Q: What is the target, and how does the starting design sit on it?

A: The target is the protein archease, and the binder is a 64-residue minibinder. All structures and binding outcomes here are computed predictions, not measurements.

Target sequence: MSYEYLEHEADVGIRAKGSTLEEAFEEGAKAMFNIMFDLDLIEEKDKFNIEAEADDIAALFVEFLNEILYRKDTTGLAFSRVKVDRIEKTENLYHVNATIYGEMLNIRKHDVKTEVKAATYSGLKFEEKDGSFMLQCILDV

Starting design: LKYSEEFYKKLLEETEKHGDHVLASIARNFLRKYQRGSITEEIEKEVDIVVEVYEKKYGKNPLQ

Folding the sequences together gives this model.
Amino acid sequence: MSYEYLEHEADVGIRAKGSTLEEAFEEGAKAMFNIMFDLDLIEEKDKFNIEAEADDIAALFVEFLNEILYRKDTTGLAFSRVKVDRIEKTENLYHVNATIYGEMLNIRKHDVKTEVKAATYSGLKFEEKDGSFMLQCILDV
Amino acid sequence: LKYSEEFYKKLLEETEKHGDHVLASIARNFLRKYQRGSITEEIEKEVDIVVEVYEKKYGKNPLQ
Repeated sequence: MSYEYLEHEADVGIRAKGSTLEEAFEEGAKAMFNIMFDLDLIEEKDKFNIEAEADDIAALFVEFLNEILYRKDTTGLAFSRVKVDRIEKTENLYHVNATIYGEMLNIRKHDVKTEVKAATYSGLKFEEKDGSFMLQCILDV
Repeated sequence: LKYSEEFYKKLLEETEKHGDHVLASIARNFLRKYQRGSITEEIEKEVDIVVEVYEKKYGKNPLQ
């Protein structure tokens, strides 16, 4: 007779694509939100501006997602949508400005799914090909 | 300024030691803003909040 413990949870890789860089960032945030929430149940009652900076576009994606997670943790909001207002480069620094939308988390209304603890630099990739943009990374769940 | 460069470097170092990718990202952005001269009083109020979050999670000030 024997027993063993199996890996119960694994981290989640996301891959987001857009026809613009801004859309690819928005799709990445949407993928992350869908891990945590049923987005159809979240109304856009509140909004917050966020910004992040990094030395390259791939790193900026991770910093952007972590800024969103920080705001989730400190505000108690459930988010359903991100609008990336702009992504800019100044010399050697990329900057993203975005607005996130949602409402106060209500466990009677919102189906809380899996917590995302962080976005990580693992599996990080950026590709720009034929007018299309792809971003991917591993999320710590 | 209320916070020195060494403070921001330490905050980043300690959040990285904890494996706290979220707070490490936040600390990295503050350090970058400091190094380019972009820290304002409003940003320092945000730093105060981050320090409180850190202390709540880890039971001590990031400087010790």

The binder's second helix makes most of the contacts. At one end, its His21, Val22, Leu23 and Ile26 rest on a target surface that includes Leu69, Tyr70, Ala118 and Thr120. Its Ser25 hydrogen-bonds to the target's Glu63 and Asn66. Further along, binder Arg28, Arg32, Lys33 and Arg36 form salt bridges with the target's acidic Glu63, Asp55 and Glu53. From the third helix, binder Val50 meets target Tyr70, and binder Glu46 pairs with target Arg71.

Q: Each candidate alters the parent sequence, meaning the best design so far. Is Arg36Ala predicted to bind more tightly or more loosely?

A: More loosely. Binder Arg36, on the second helix, forms a salt bridge with target Glu53, and with alanine the binder has no reliable pose. A methyl group offers neither the charge nor the reach, which probably explains the loss.

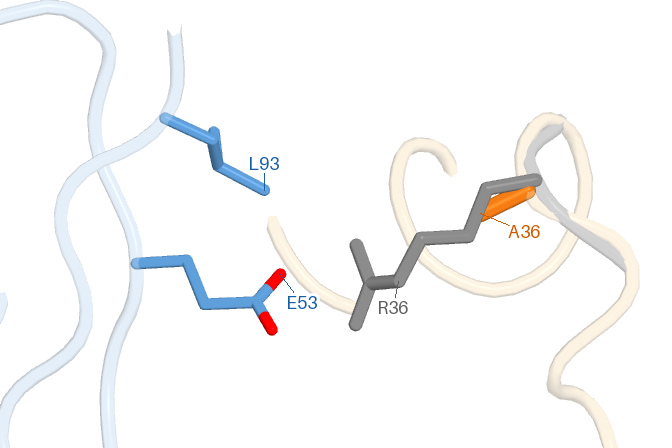
Arg36Ala overlaid on the parent's pose near target Glu53 and Leu93, with the old side chain gray, the new one orange and target residues blue. In every panel, a dashed line is a polar contact in that particular model; only those that persist from model to model count as bonds in the text.

Q: Should Asn29Gln bind worse than the parent sequence?

A: No, it should bind far better. Binder Asn29, midway along the second helix, only grazes the target. Glutamine lies against target Ala52 and Glu53, and hydrogen-bonds to the Glu53 backbone and to Glu63. Its extra methylene apparently brings the amide within reach of these partners. This candidate becomes the parent sequence.

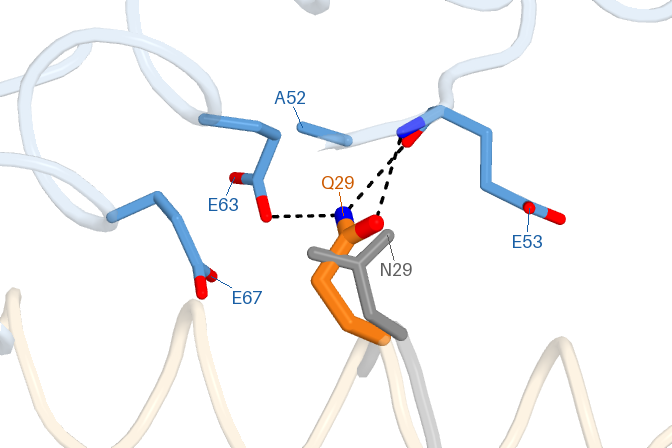
Asn29Gln with target Ala52, Glu53, Glu63 and Glu67.

Q: Is predicted binding better after Val22Ile, or not?

A: No, it is worse. Binder Val22 nestles among target Asn66, Leu69, Tyr70 and Ala118. Isoleucine keeps the hydrophobic contacts but loses Asn66, suggesting a snug site where added bulk shifts the fit.

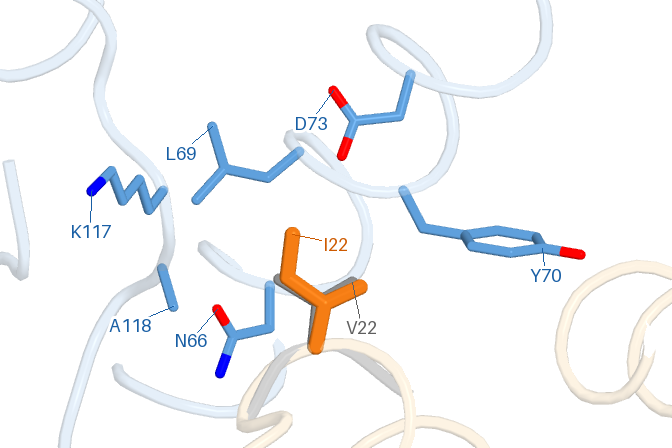
Val22Ile with target Asn66, Leu69, Tyr70 and Ala118.

Q: What is the predicted outcome of Val22Trp + Val50Leu?

A: A large reduction. Both binder valines contact target Tyr70 in the parent, and enlarging them leaves no dependable pose. Tryptophan may overcrowd the site where isoleucine already fares worse, but its effect cannot be separated from the leucine's.

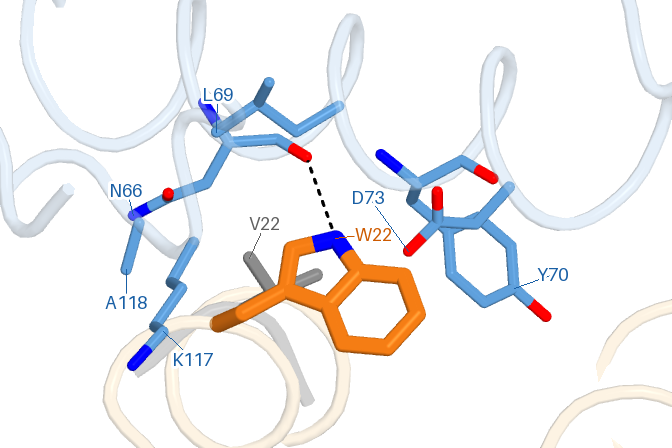
Val22Trp with target Asn66, Leu69, Tyr70 and Ala118.

Q: How does Arg36Gln affect the computed favourability of binding?

A: It goes down sharply, and the binder's placement becomes uncertain. Glutamine can hydrogen-bond, but it is neutral and cannot replace the salt bridge to target Glu53. Together with the alanine result, this suggests that binder position 36 needs a positive charge.

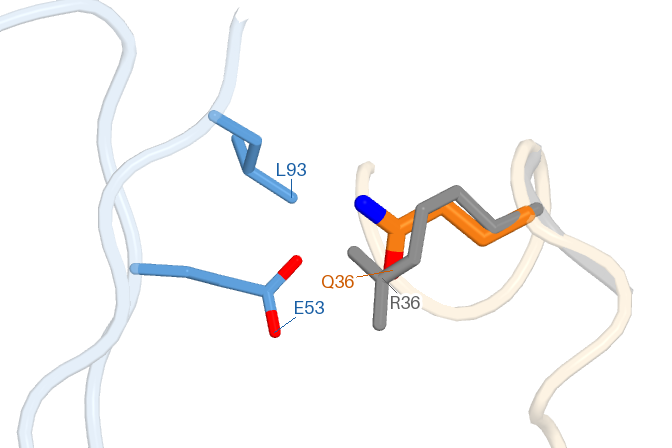
Arg36Gln overlaid on the parent's pose, with target Glu53 and Leu93.

Q: Is Ser25Glu expected to be a tighter or a looser binder?

A: Much looser. The binder's small Ser25 sits against target Asn66 and hydrogen-bonds to it and to Glu63. Glutamate yields no convincing pose, plausibly because it forces a longer, negative side chain next to a target carboxylate.

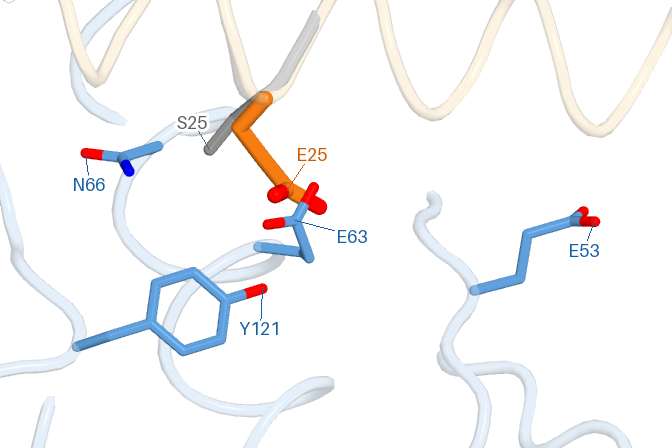
Ser25Glu overlaid on the parent's pose, with target Glu53, Glu63, Asn66 and Tyr121.

Q: Should Arg28Leu + Arg32Asn bind worse than the parent?

A: Yes, it should bind far worse. Binder Arg28 pairs with target Glu63, while binder Arg32 pairs with Asp55 and lies against Glu53 and Ala54. The candidate has no settled pose. Removing positive charge opposite an acidic surface is the likely cause, though each substitution's share is unknown.

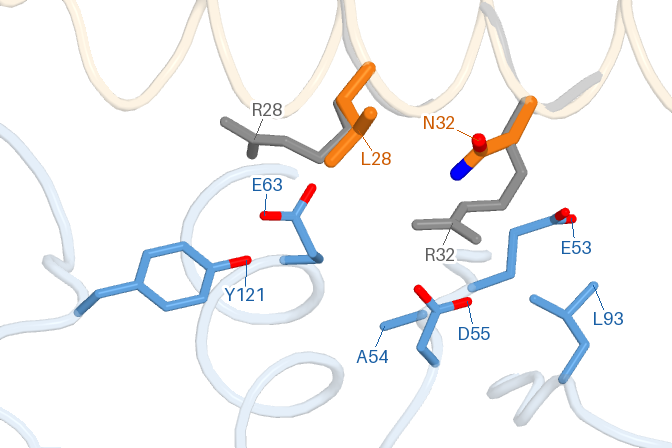
Arg28Leu + Arg32Asn overlaid on the parent's pose, with target Glu53, Ala54, Asp55 and Glu63.

Q: Does Gln29Leu improve predicted binding, or not?

A: No, it makes it much worse, and the complex can no longer be placed with confidence. Leucine is close to glutamine in size but cannot hydrogen-bond to the target's Glu53 backbone or Glu63. Binder position 29 seems to need a polar tip among these acidic neighbours.

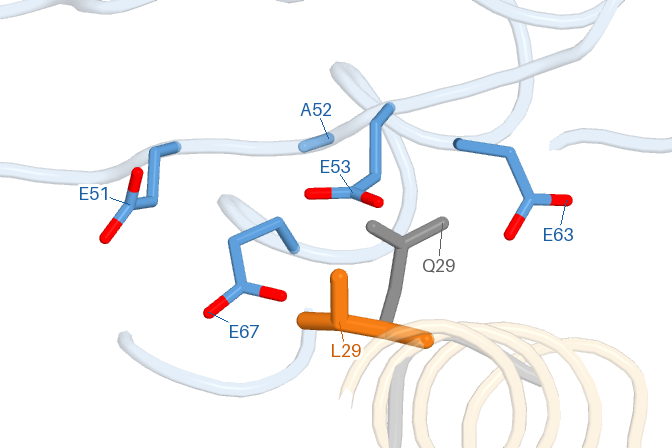
Gln29Leu overlaid on the parent's pose, with target Ala52, Glu53, Glu63 and Glu67.

Q: What is the modelled outcome of Gln29Arg + Ile49Val?

A: An improvement. Binder Arg29 gives up glutamine's hydrogen bonds and instead lies against target Glu67, forming a salt bridge. Position 49, on the third helix, only brushes target Tyr70 before and after. Elsewhere, binder Lys33 gains a salt bridge to target Glu51, while binder Glu46 comes close to the like-charged Glu67. The new charge pairs are a plausible explanation, but neither substitution is tested alone. Both enter the parent sequence.

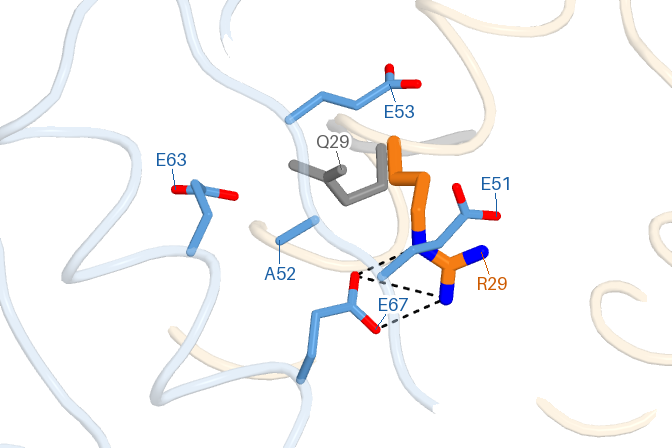
Gln29Arg with target Glu51, Glu53, Glu63 and Glu67.

Q: What does Asn61Phe do to the predicted favourability of binding?

A: It is essentially unaffected. Position 61 lies in a loop near the binder's C-terminus, and neither side chain keeps contact with the target, so the ring presumably has nothing to press against. The parent stays.

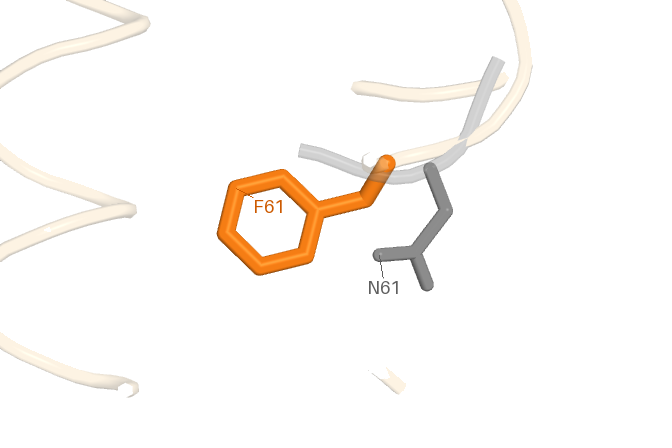
Asn61Phe, with no target residue close enough to draw.

Q: Is Ser38Lys predicted to be tighter or looser?

A: Neither; it roughly matches the parent, which is kept. In the loop after the binder's second helix, neither serine nor lysine has a lasting target contact. Extra positive charge apparently does little without a partner in reach.

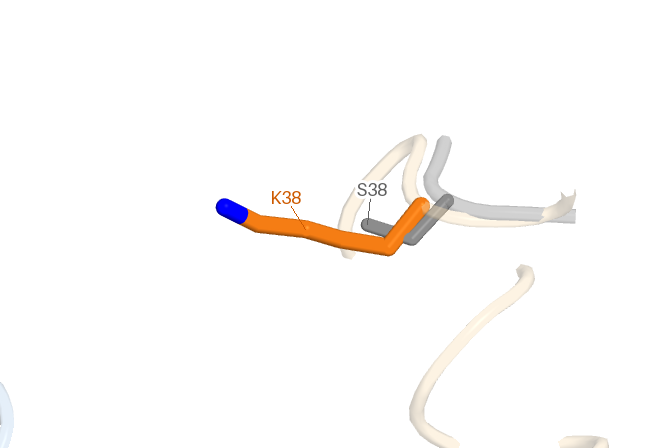
Ser38Lys, with no target residue close enough to draw.

Q: Should Arg32Phe + Lys33Arg bind worse than the parent?

A: Yes, far worse in the prediction. Binder Phe32 rests on target Glu53 and Leu93, but loses arginine's salt bridge to Asp55 and its hydrogen bond to the Glu53 backbone. Binder Arg33 retains lysine's pairing with Glu51 and Glu53, and binder Arg36 gains contact with Leu93. The lost polar bonds at position 32 are the likelier cause, although the two substitutions are not separated.

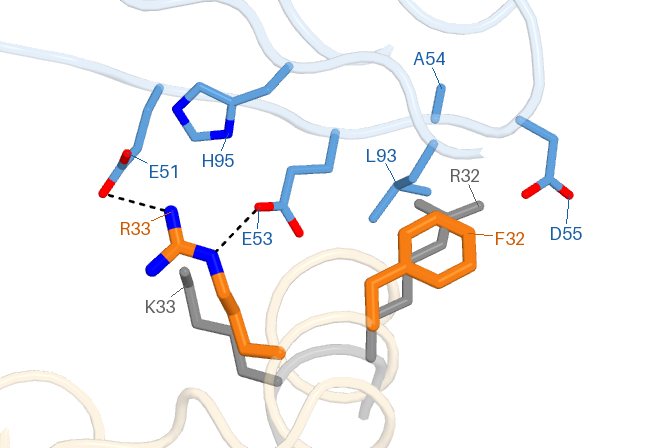
Arg32Phe + Lys33Arg with target Glu51, Glu53, Asp55 and Leu93.

Q: Is binding expected to be better after His21Pro, or not?

A: No, it is worse. At the start of the second helix, binder His21 lies against target Ala118 and Thr120. Proline reaches only Ala118. Losing Thr120 may account for the drop, and proline's rigid backbone could also matter.

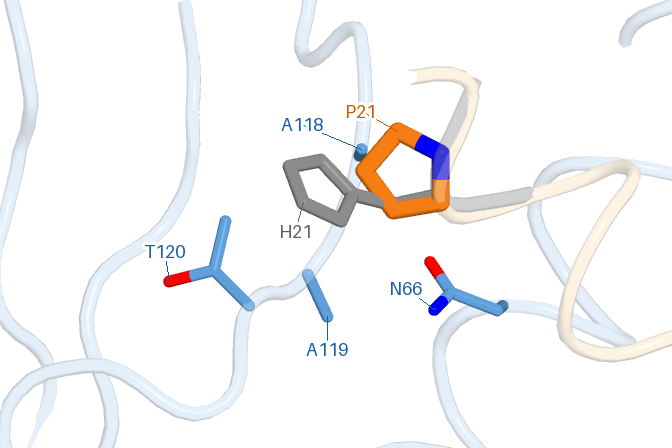
His21Pro with target Ala118, Ala119 and Thr120.

Q: What outcome is predicted for Leu23Phe?

A: A reduction. Leucine and phenylalanine at this binder position both lie against target Tyr70, so the contacts do not explain the difference.

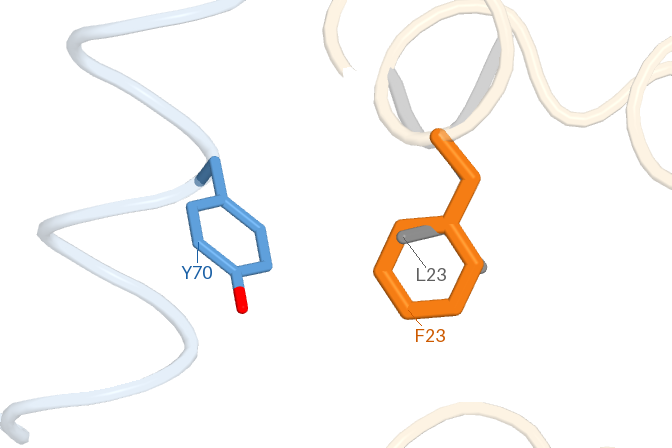
Leu23Phe with target Tyr70.

Q: How does Val50Ala affect the modelled favourability of binding?

A: It goes up. On the binder's third helix, Val50 presses on target Tyr70, whereas alanine only skims it. Binder Glu46 also no longer sits close to target Glu67. The smaller side chain may let the helix settle differently and ease that repulsion. Ala50 joins the parent sequence.

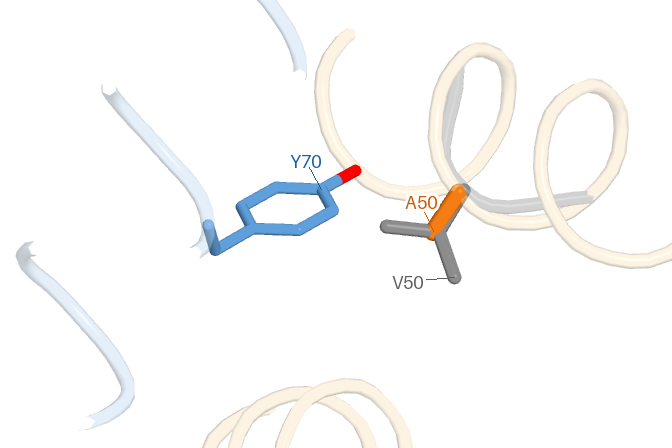
Val50Ala with target Tyr70.

Q: Is Ala50Ile computed to bind more tightly or more loosely?

A: More loosely. Like alanine, isoleucine makes only glancing contact with target Tyr70, so the contacts give no clear reason. Since valine also trails alanine, a small side chain seems to suit this binder position.

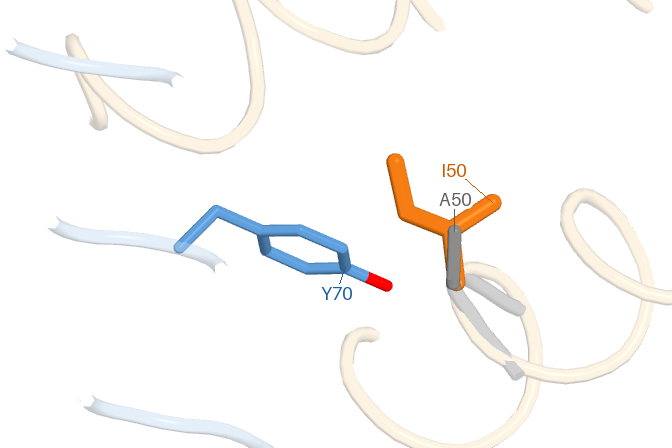
Ala50Ile with target Tyr70.

Q: Should Ile26Glu + Lys33Arg bind worse than the parent?

A: Yes, it should bind far worse. Binder Ile26 lies against target Glu67 and Tyr70. Glutamate still meets Tyr70 but puts a negative charge beside Glu67. Binder Arg33 hardly reaches target Glu51 and Glu53, lysine's salt-bridge partners. Binder Ser25 also loses its snug contact with Asn66, as does binder Arg29 with Glu67. Repulsion may be displacing the helix, but Lys33Arg could contribute too.

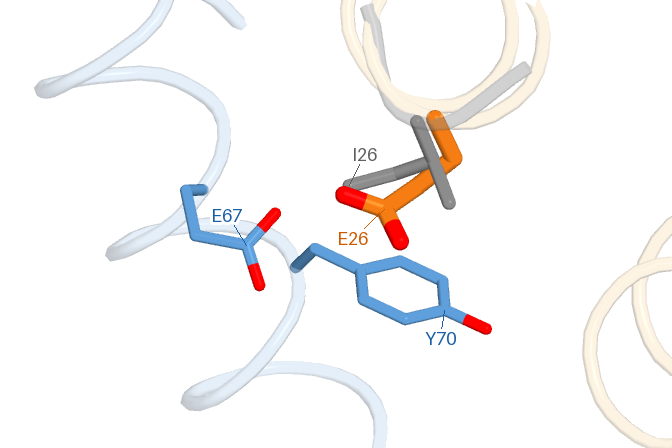
Ile26Glu with target Glu67 and Tyr70.

Q: Which design is best overall?

A: The one carrying Asn29Arg + Ile49Val + Val50Ala. It is predicted to bind far better than the starting design, and its interface is modelled with confidence.

Final design: LKYSEEFYKKLLEETEKHGDHVLASIARRFLRKYQRGSITEEIEKEVDVAVEVYEKKYGKNPLQ

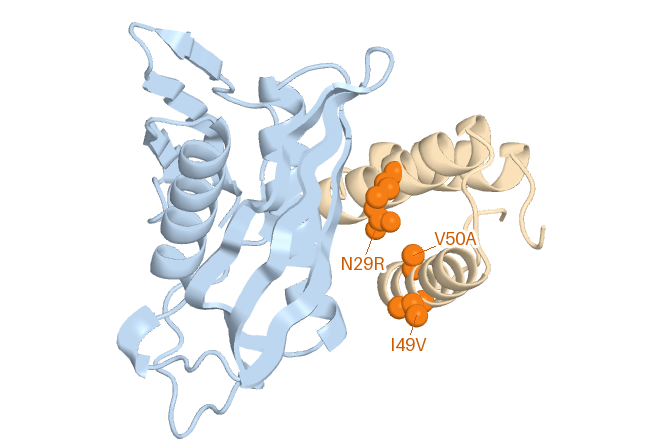
The final complex, with the target pale blue, the binder pale orange and side chains that differ from the start as orange spheres.

Q: What does this target want from a binder?

A: The predictions favor a helix with closely fitted side chains at one end and positive charge at the other. Around the target's Leu69, Tyr70, Ala118 and Thr120, they favor the binder's His21, Val22, Leu23 and Ile26, with a small, hydrogen-bonding Ser25 facing Glu63 and Asn66. On the third helix, they prefer alanine at position 50.

Across the acidic surface, they favor binder Arg28 opposite target Glu63, Arg32 opposite Asp55, Lys33 opposite Glu51 and Glu53, and Arg36 opposite Glu53. The evidence for positions 26, 28, 32 and 33 comes only from paired substitutions. Binder position 29 does well with a long polar side chain, either glutamine or, alongside Val49, an arginine that reaches target Glu67.

The predictions argue against extra bulk at binder positions 22, 23 and 50, proline at 21, acids at 25 or 26, leucine at 29, and neutral replacements for the starting design's salt-bridging arginines. The loop substitutions at 38 and 61, away from the target, make little predicted difference.